The target is a heme NO binding protein from Bacillota.

Target sequence: MGDNTYLHKDFHVSMDIALAYIDRRYKKEGVTEYLNRFADSYHKDLINKISQEGLSPFKAYLENIFKAEECSDALSIIESKDTLHVKISKGFYVYTIIGYSQLVLEKVYGTIIQKAGYRFELLNFDNQTGAAEFKVYR

Starting minibinder sequence: GKEEITEILIPIAKEVVEKVHKKAKGLISDEKRISLKNFLVSSLKSDNDFRKMLAIDIIIILIDELNQ

All structures and binding effects described here are computed predictions, and none has been measured.

## Trial 1: position 28

The edit p.Ile28Val shortens a binder loop residue that rests against target Ile17. Predicted binding is improved over the starting design, and this variant becomes the running best. Val28 touches the same Ile17, so the contacts do not explain the gain, although a smaller branched side chain may fit the loop more easily.

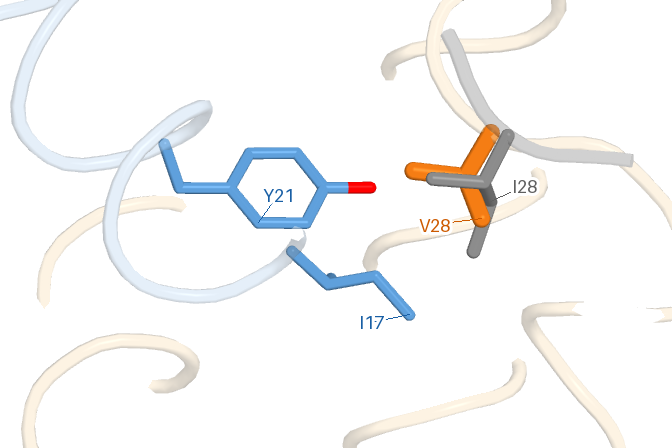
The edit p.Ile28Val beside target Ile17 and Tyr21, with the old side chain gray, the new one orange and target residues blue. These views use one predicted model apiece and draw its polar contacts as dashes; the text follows the consensus of the predictions, so the two can differ.

## Trial 2: positions 36 and 54

In binder helix 2, p.Leu36Ala trims a leucine lying on target Ser14 and Ile17. In helix 3, p.Leu54Phe enlarges one nestled among target Tyr6, Phe11, Phe38 and Tyr42. Predicted binding is greatly reduced, and both edits are dropped. The binder cannot be placed reliably, so its new contacts are unknown. Alanine may leave a gap, or phenylalanine may crowd the aromatic cluster.

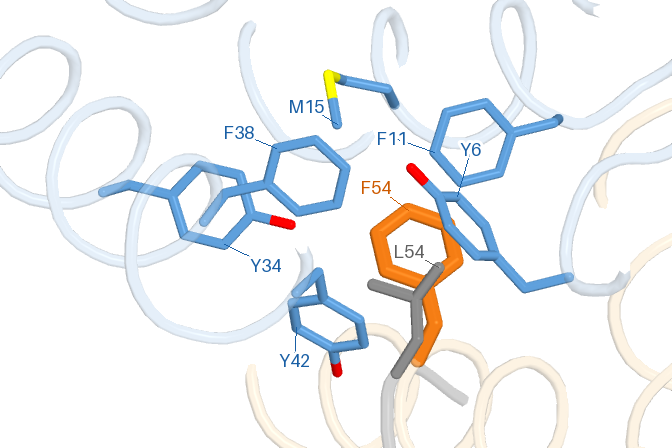
The edit p.Leu54Phe among target Tyr6, Phe11, Met15, Tyr34, Phe38 and Tyr42.

## Trial 3: position 53

The edit p.Met53Trp replaces a helix 3 residue whose backbone hydrogen-bonds to target Tyr42. Compared with the running best, predicted binding is reduced, so methionine stays. Trp53 only grazes Tyr42, and binder Ser35 loses contact with target Val13. Since tryptophan offers the same backbone atoms, the missing bond suggests that its bulk shifts the helix.

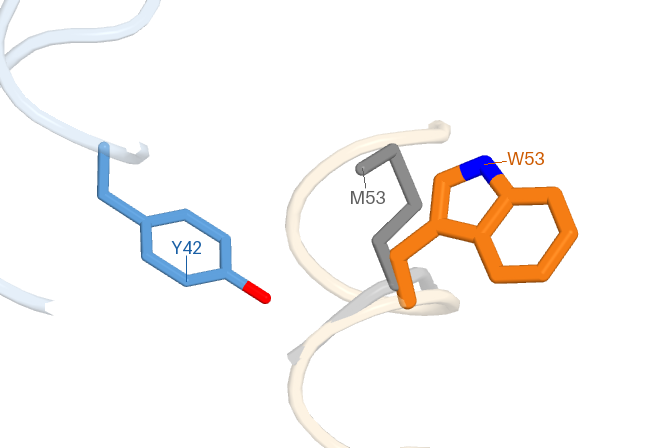
The edit p.Met53Trp next to target Tyr42.

## Trial 4: positions 20 and 35

Here p.Val20Gln changes a helix 1 residue touching target Tyr21, while p.Ser35Asn changes a helix 2 residue that hydrogen-bonds to target Asp10 and touches Val13. Predicted binding is sharply reduced, and neither edit is kept. No dependable model of the complex emerges. Both new amides are larger than the side chains they replace, and either could disrupt a close fit.

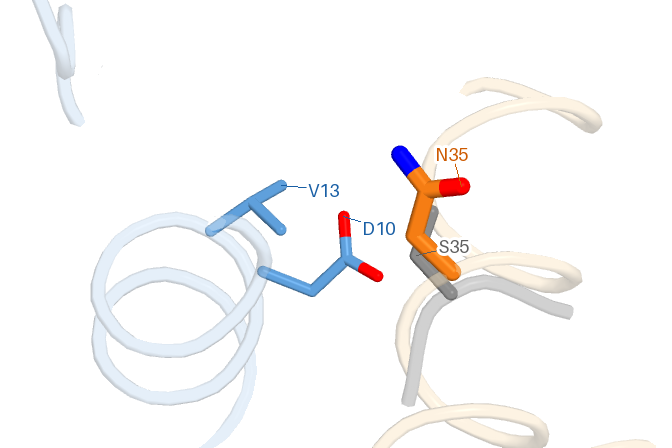
The edit p.Ser35Asn with target Asp10 and Val13.

## Trial 5: positions 36 and 42

Both p.Leu36Met and p.Ser42Pro fall in binder helix 2, where Leu36 meets target Ser14 and Ile17, and Ser42 just reaches target His8. With this pair, predicted binding is reduced, and the running best stands. Met36 keeps leucine's partners, Pro42 has no consistent target contact, and binder Ile58 leaves target Ala18. Proline lacks a backbone amide hydrogen and may distort the helix, but methionine could also contribute.

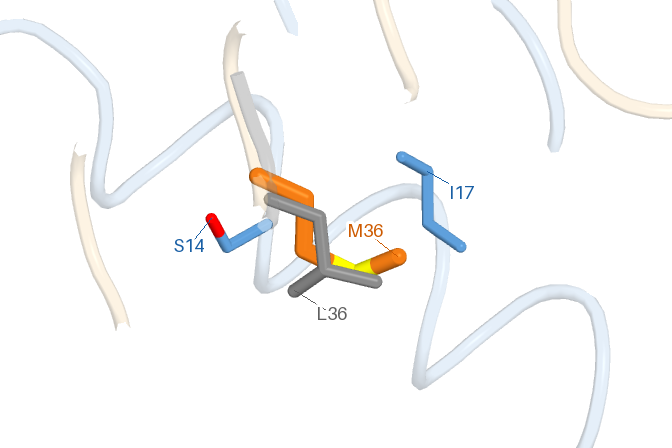
The edit p.Leu36Met with target Ser14 and Ile17.

## Trial 6: positions 20 and 27

The edits p.Val20Ile and p.Leu27Phe enlarge two binder residues around target Tyr21. Leu27, in a loop, also touches target Ala20 and Arg24. Predicted binding is essentially unchanged, and the edits are not carried forward. Both new residues keep the old partners, suggesting that this patch accepts extra hydrophobic bulk without rewarding it, unless opposing effects cancel.

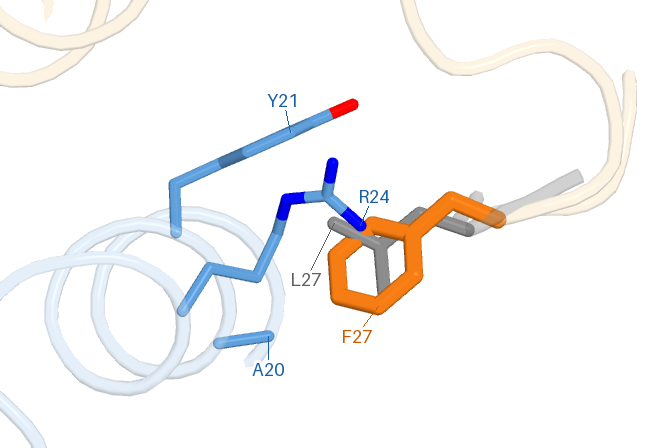
The edit p.Leu27Phe near target Ala20, Tyr21 and Arg24.

## Trial 7: positions 39 and 61

In helix 2, p.Phe39Thr removes a ring that spans target His8, Asp10, Phe11 and Ser14. In helix 3, p.Ile61Val shortens a residue touching target Ala18, Ile22 and Tyr34. Predicted binding is strongly reduced, and the pair is discarded. The bound arrangement is too uncertain to read. Both edits remove nonpolar surface, a plausible cause, but their shares cannot be separated.

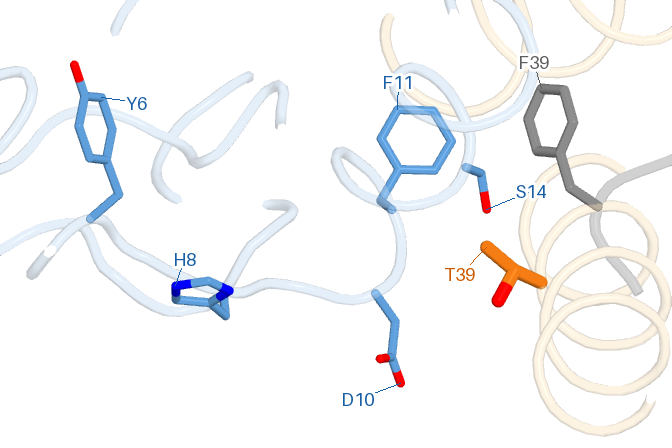
The edit p.Phe39Thr with target Tyr6, His8, Asp10, Phe11 and Ser14.

## Trial 8: positions 61 and 65

This trial combines p.Ile61Ser and p.Glu65Ile in helix 3. Binder Ile61 sits against target Ala18, Ile22 and Tyr34, while binder Glu65 lies along target Tyr21 and forms a salt bridge with target Arg24. Predicted binding is greatly reduced, so neither edit survives. There is no trustworthy complex to inspect. Serine probably covers the hydrophobic patch poorly, and isoleucine cannot supply a salt bridge.

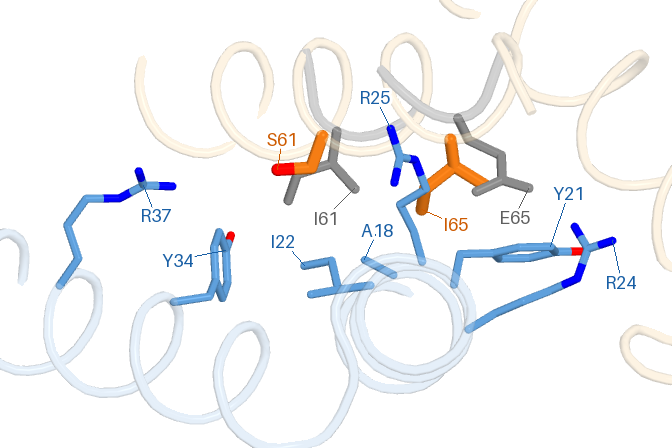
The edits p.Ile61Ser and p.Glu65Ile with target Ala18, Tyr21, Ile22, Arg24 and Tyr34.

## Trial 9: positions 39 and 61

With p.Phe39Ile, a branched chain replaces the ring on target His8, Asp10, Phe11 and Ser14. With p.Ile61Glu, an acid replaces the hydrocarbon on target Ala18, Ile22 and Tyr34. Again predicted binding is much reduced, and the running best remains. The binder's placement is unresolved. Losing a flat ring and stripping water from a carboxylate could each be costly.

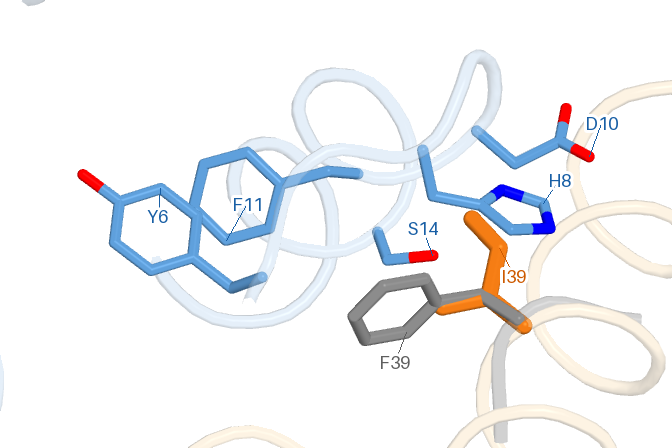
The edit p.Phe39Ile, overlaid on the earlier design's pose, with target Tyr6, His8, Asp10, Phe11 and Ser14.

## Trial 10: positions 27 and 50

The edit p.Leu27Ile reshapes the loop residue on target Ala20, Tyr21 and Arg24, and p.Phe50Leu replaces a helix 3 ring that only brushes target Thr5 and Tyr42. Predicted binding is improved, and both edits enter the running best. Leu50 settles against Thr5 and Tyr42, while Ile27 keeps Tyr21 and Arg24 but loses Ala20. Binder Arg51 also loses target His8. The closer fit of Leu50 may explain the gain, though neither edit is tested alone.

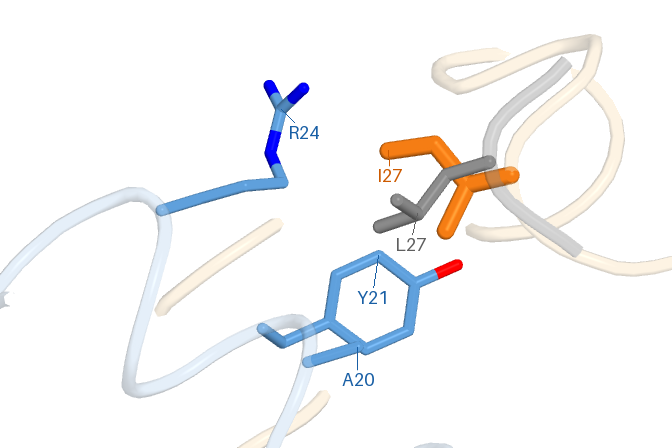
The edit p.Leu27Ile near target Ala20, Tyr21 and Arg24.

## Trial 11: position 61

On its own, p.Ile61Tyr puts a large aromatic residue where isoleucine meets target Ala18, Ile22 and Tyr34. Predicted binding is sharply reduced, and isoleucine is retained. Tyr61 loses Ala18 but touches target Ile22, Tyr26 and Tyr34 and hydrogen-bonds to target Arg37. Binder Lys32 and Arg51 also gain contacts, including a salt bridge from Lys32 to target Asp16. These additions do not explain the loss. The site may need isoleucine's compact shape more than extra partners.

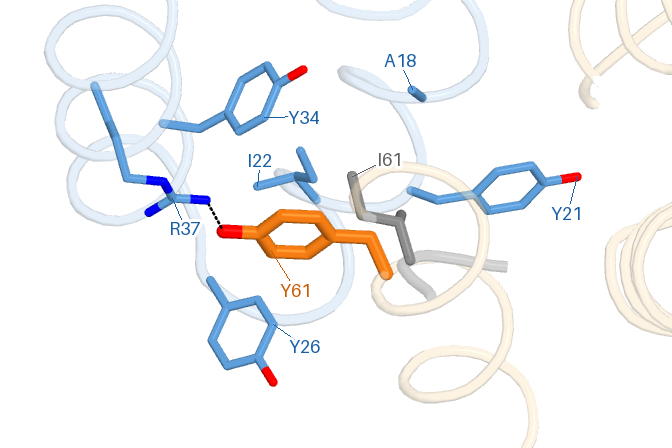
The edit p.Ile61Tyr among target Ala18, Tyr21, Ile22, Tyr26, Tyr34 and Arg37.

## Trial 12: positions 27 and 54

The edit p.Ile27Leu restores leucine beside target Tyr21 and Arg24, while p.Leu54His replaces the leucine among target Tyr6, Phe11, Phe38 and Tyr42. Predicted binding is reduced, and the variant is set aside. Leu27 trades Arg24 for target Ala20. His54 loses Tyr6 and hydrogen-bonds to target Thr5. Binder Asn48 and Arg51 now reach target Asp3, and binder Ile61 loses target Ala18. A polar imidazole may suit the aromatic cluster less well than leucine, though its effect is not isolated.

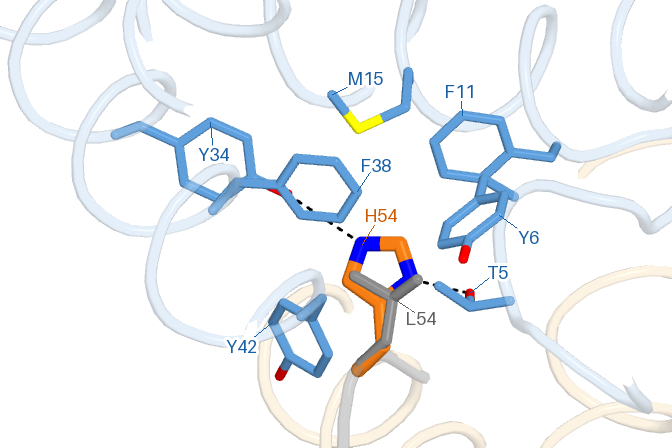
The edit p.Leu54His among target Thr5, Tyr6, Phe11, Phe38 and Tyr42.

## Trial 13: position 58

The edit p.Ile58Val removes one carbon from the helix 3 residue facing target Ala18. Predicted binding is reduced, so Ile58 stays. Valine scarcely reaches Ala18, although binder Arg51 regains target His8. Because alanine projects so little from the target, the binder probably needs the longer side chain to close the gap.

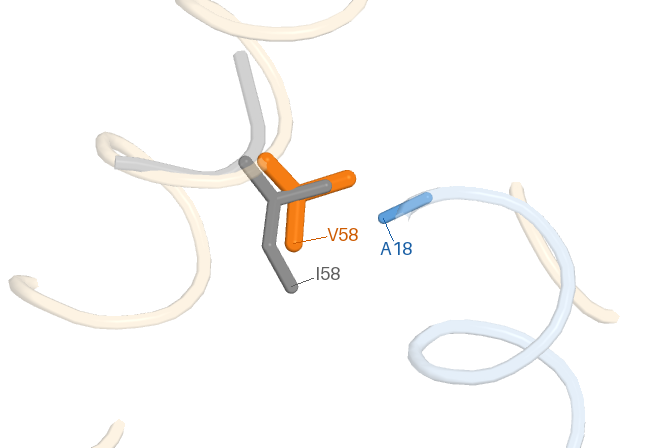
The edit p.Ile58Val opposite target Ala18.

## Trial 14: positions 39 and 61

Here p.Phe39Tyr adds a hydroxyl to the ring on target His8, Asp10, Phe11 and Ser14, and p.Ile61Thr puts a smaller, polar residue against target Ala18, Ile22 and Tyr34. Predicted binding is greatly reduced, and both are rejected. Tyr39 keeps the ring's partners and hydrogen-bonds to the backbone of target Tyr6. Thr61 holds only Ile22, and binder Ile58 loses Ala18. Weaker helix 3 packing seems the likelier cause, but tyrosine may contribute.

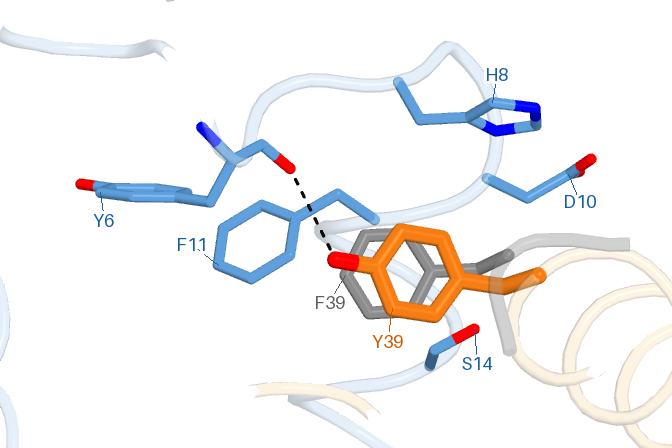
The edit p.Phe39Tyr with target Tyr6, His8, Asp10, Phe11 and Ser14.

## Trial 15: positions 24 and 27

In the binder loop, p.Ala24Asp replaces an alanine that hardly meets target Tyr21, and p.Ile27Leu changes the residue on target Tyr21 and Arg24. Predicted binding is greatly improved, making this the running best. Binder Asp24 lies against Tyr21, hydrogen-bonds to it and forms a salt bridge with target Arg24. Leu27 touches target Ala20, Tyr21 and Thr96. Elsewhere, binder Ile61 loses target Tyr34, and binder Asp64 loses its hydrogen bond to target Tyr26. A carboxylate serving both tyrosine and arginine plausibly drives the gain, though Leu27 may share the credit.

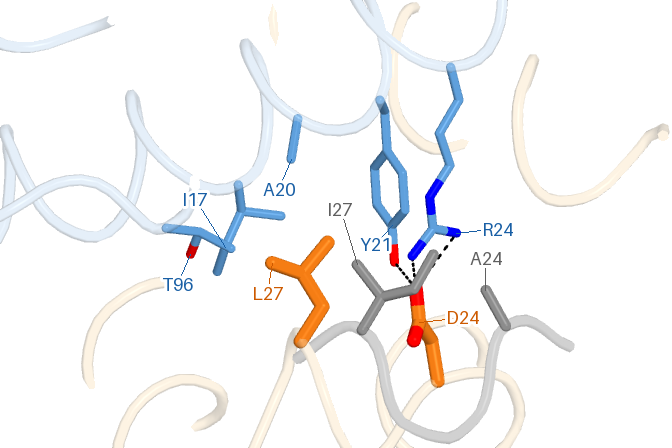
The edits p.Ala24Asp and p.Ile27Leu with target Ile17, Ala20, Tyr21, Arg24 and Thr96.

## Trial 16: positions 24 and 65

The edits p.Asp24Glu and p.Glu65Lys alter two binder acids that each touch target Tyr21 and pair with target Arg24. Predicted binding is reduced, and Asp24 and Glu65 are kept. Glu24 preserves the salt bridge but loses the hydrogen bond to Tyr21. Lys65 still touches Tyr21 but brings a positive charge near Arg24, and binder Asn48 loses target Thr5. Charge repulsion and the lost bond could both matter.

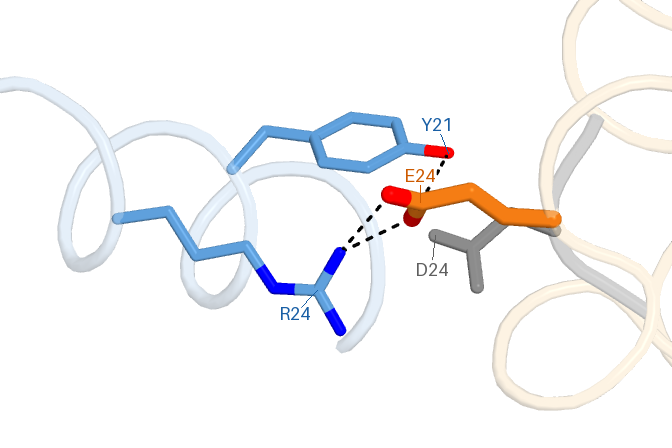
The edit p.Asp24Glu beside target Tyr21 and Arg24.

## Trial 17: positions 50 and 62

In helix 3, p.Leu50Ile changes a residue on target Tyr42, and p.Leu62Phe changes one on target Tyr21. Relative to the running best, predicted binding is reduced, so both leucines remain. Ile50 keeps Tyr42, and Phe62 spreads across target Ile17, Ala18 and Tyr21. Binder Leu27 and Lys32 gain contacts, but binder Asp24 no longer rests against Tyr21, nor Ser35 against target Val13. The ring may displace its neighbors, or isoleucine may suit the helix less well.

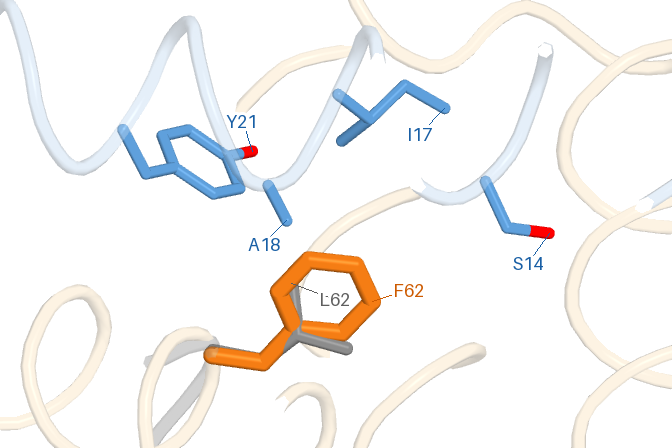
The edit p.Leu62Phe near target Ser14, Ile17, Ala18 and Tyr21.

## What this target wants from a binder

The best design overall comes from trial 15. It carries p.Ala24Asp, p.Ile28Val and p.Phe50Leu, with position 27 back to leucine, and its predicted binding is greatly improved over the start.

Final sequence: GKEEITEILIPIAKEVVEKVHKKDKGLVSDEKRISLKNFLVSSLKSDNDLRKMLAIDIIIILIDELNQ

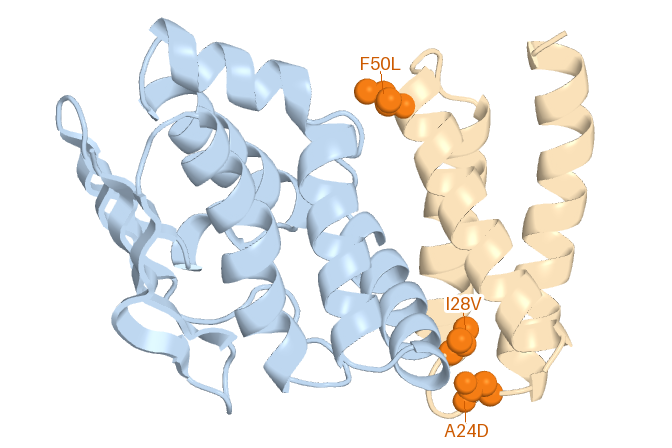
The whole final complex, with the target pale blue, the binder pale orange and side chains that differ from the start as orange spheres.

The predictions favor a closely fitted hydrophobic core. Binder Leu36 and Phe39 cover the target from His8 to Ile17, Leu54 occupies the aromatic cluster, and Ile58 and Ile61 meet target Ala18. Single edits support valine over isoleucine at 28, methionine over tryptophan at 53, isoleucine over valine at 58, and isoleucine over tyrosine at 61. Other preferences, including leucine at 50 and 62, rest on paired edits and are less certain.

Around this core, the predictions favor binder Asp24 and Glu65 beside target Arg24, nonpolar residues at binder positions 20 and 27 against target Tyr21, and a small hydrogen-bonding Ser35 opposite target Asp10. They disfavor designs that shrink the core residues or make them polar, put rings at 54 or 61, introduce proline into helix 2, or place positive charge near target Arg24. Extra contacts alone do not ensure improved predicted binding.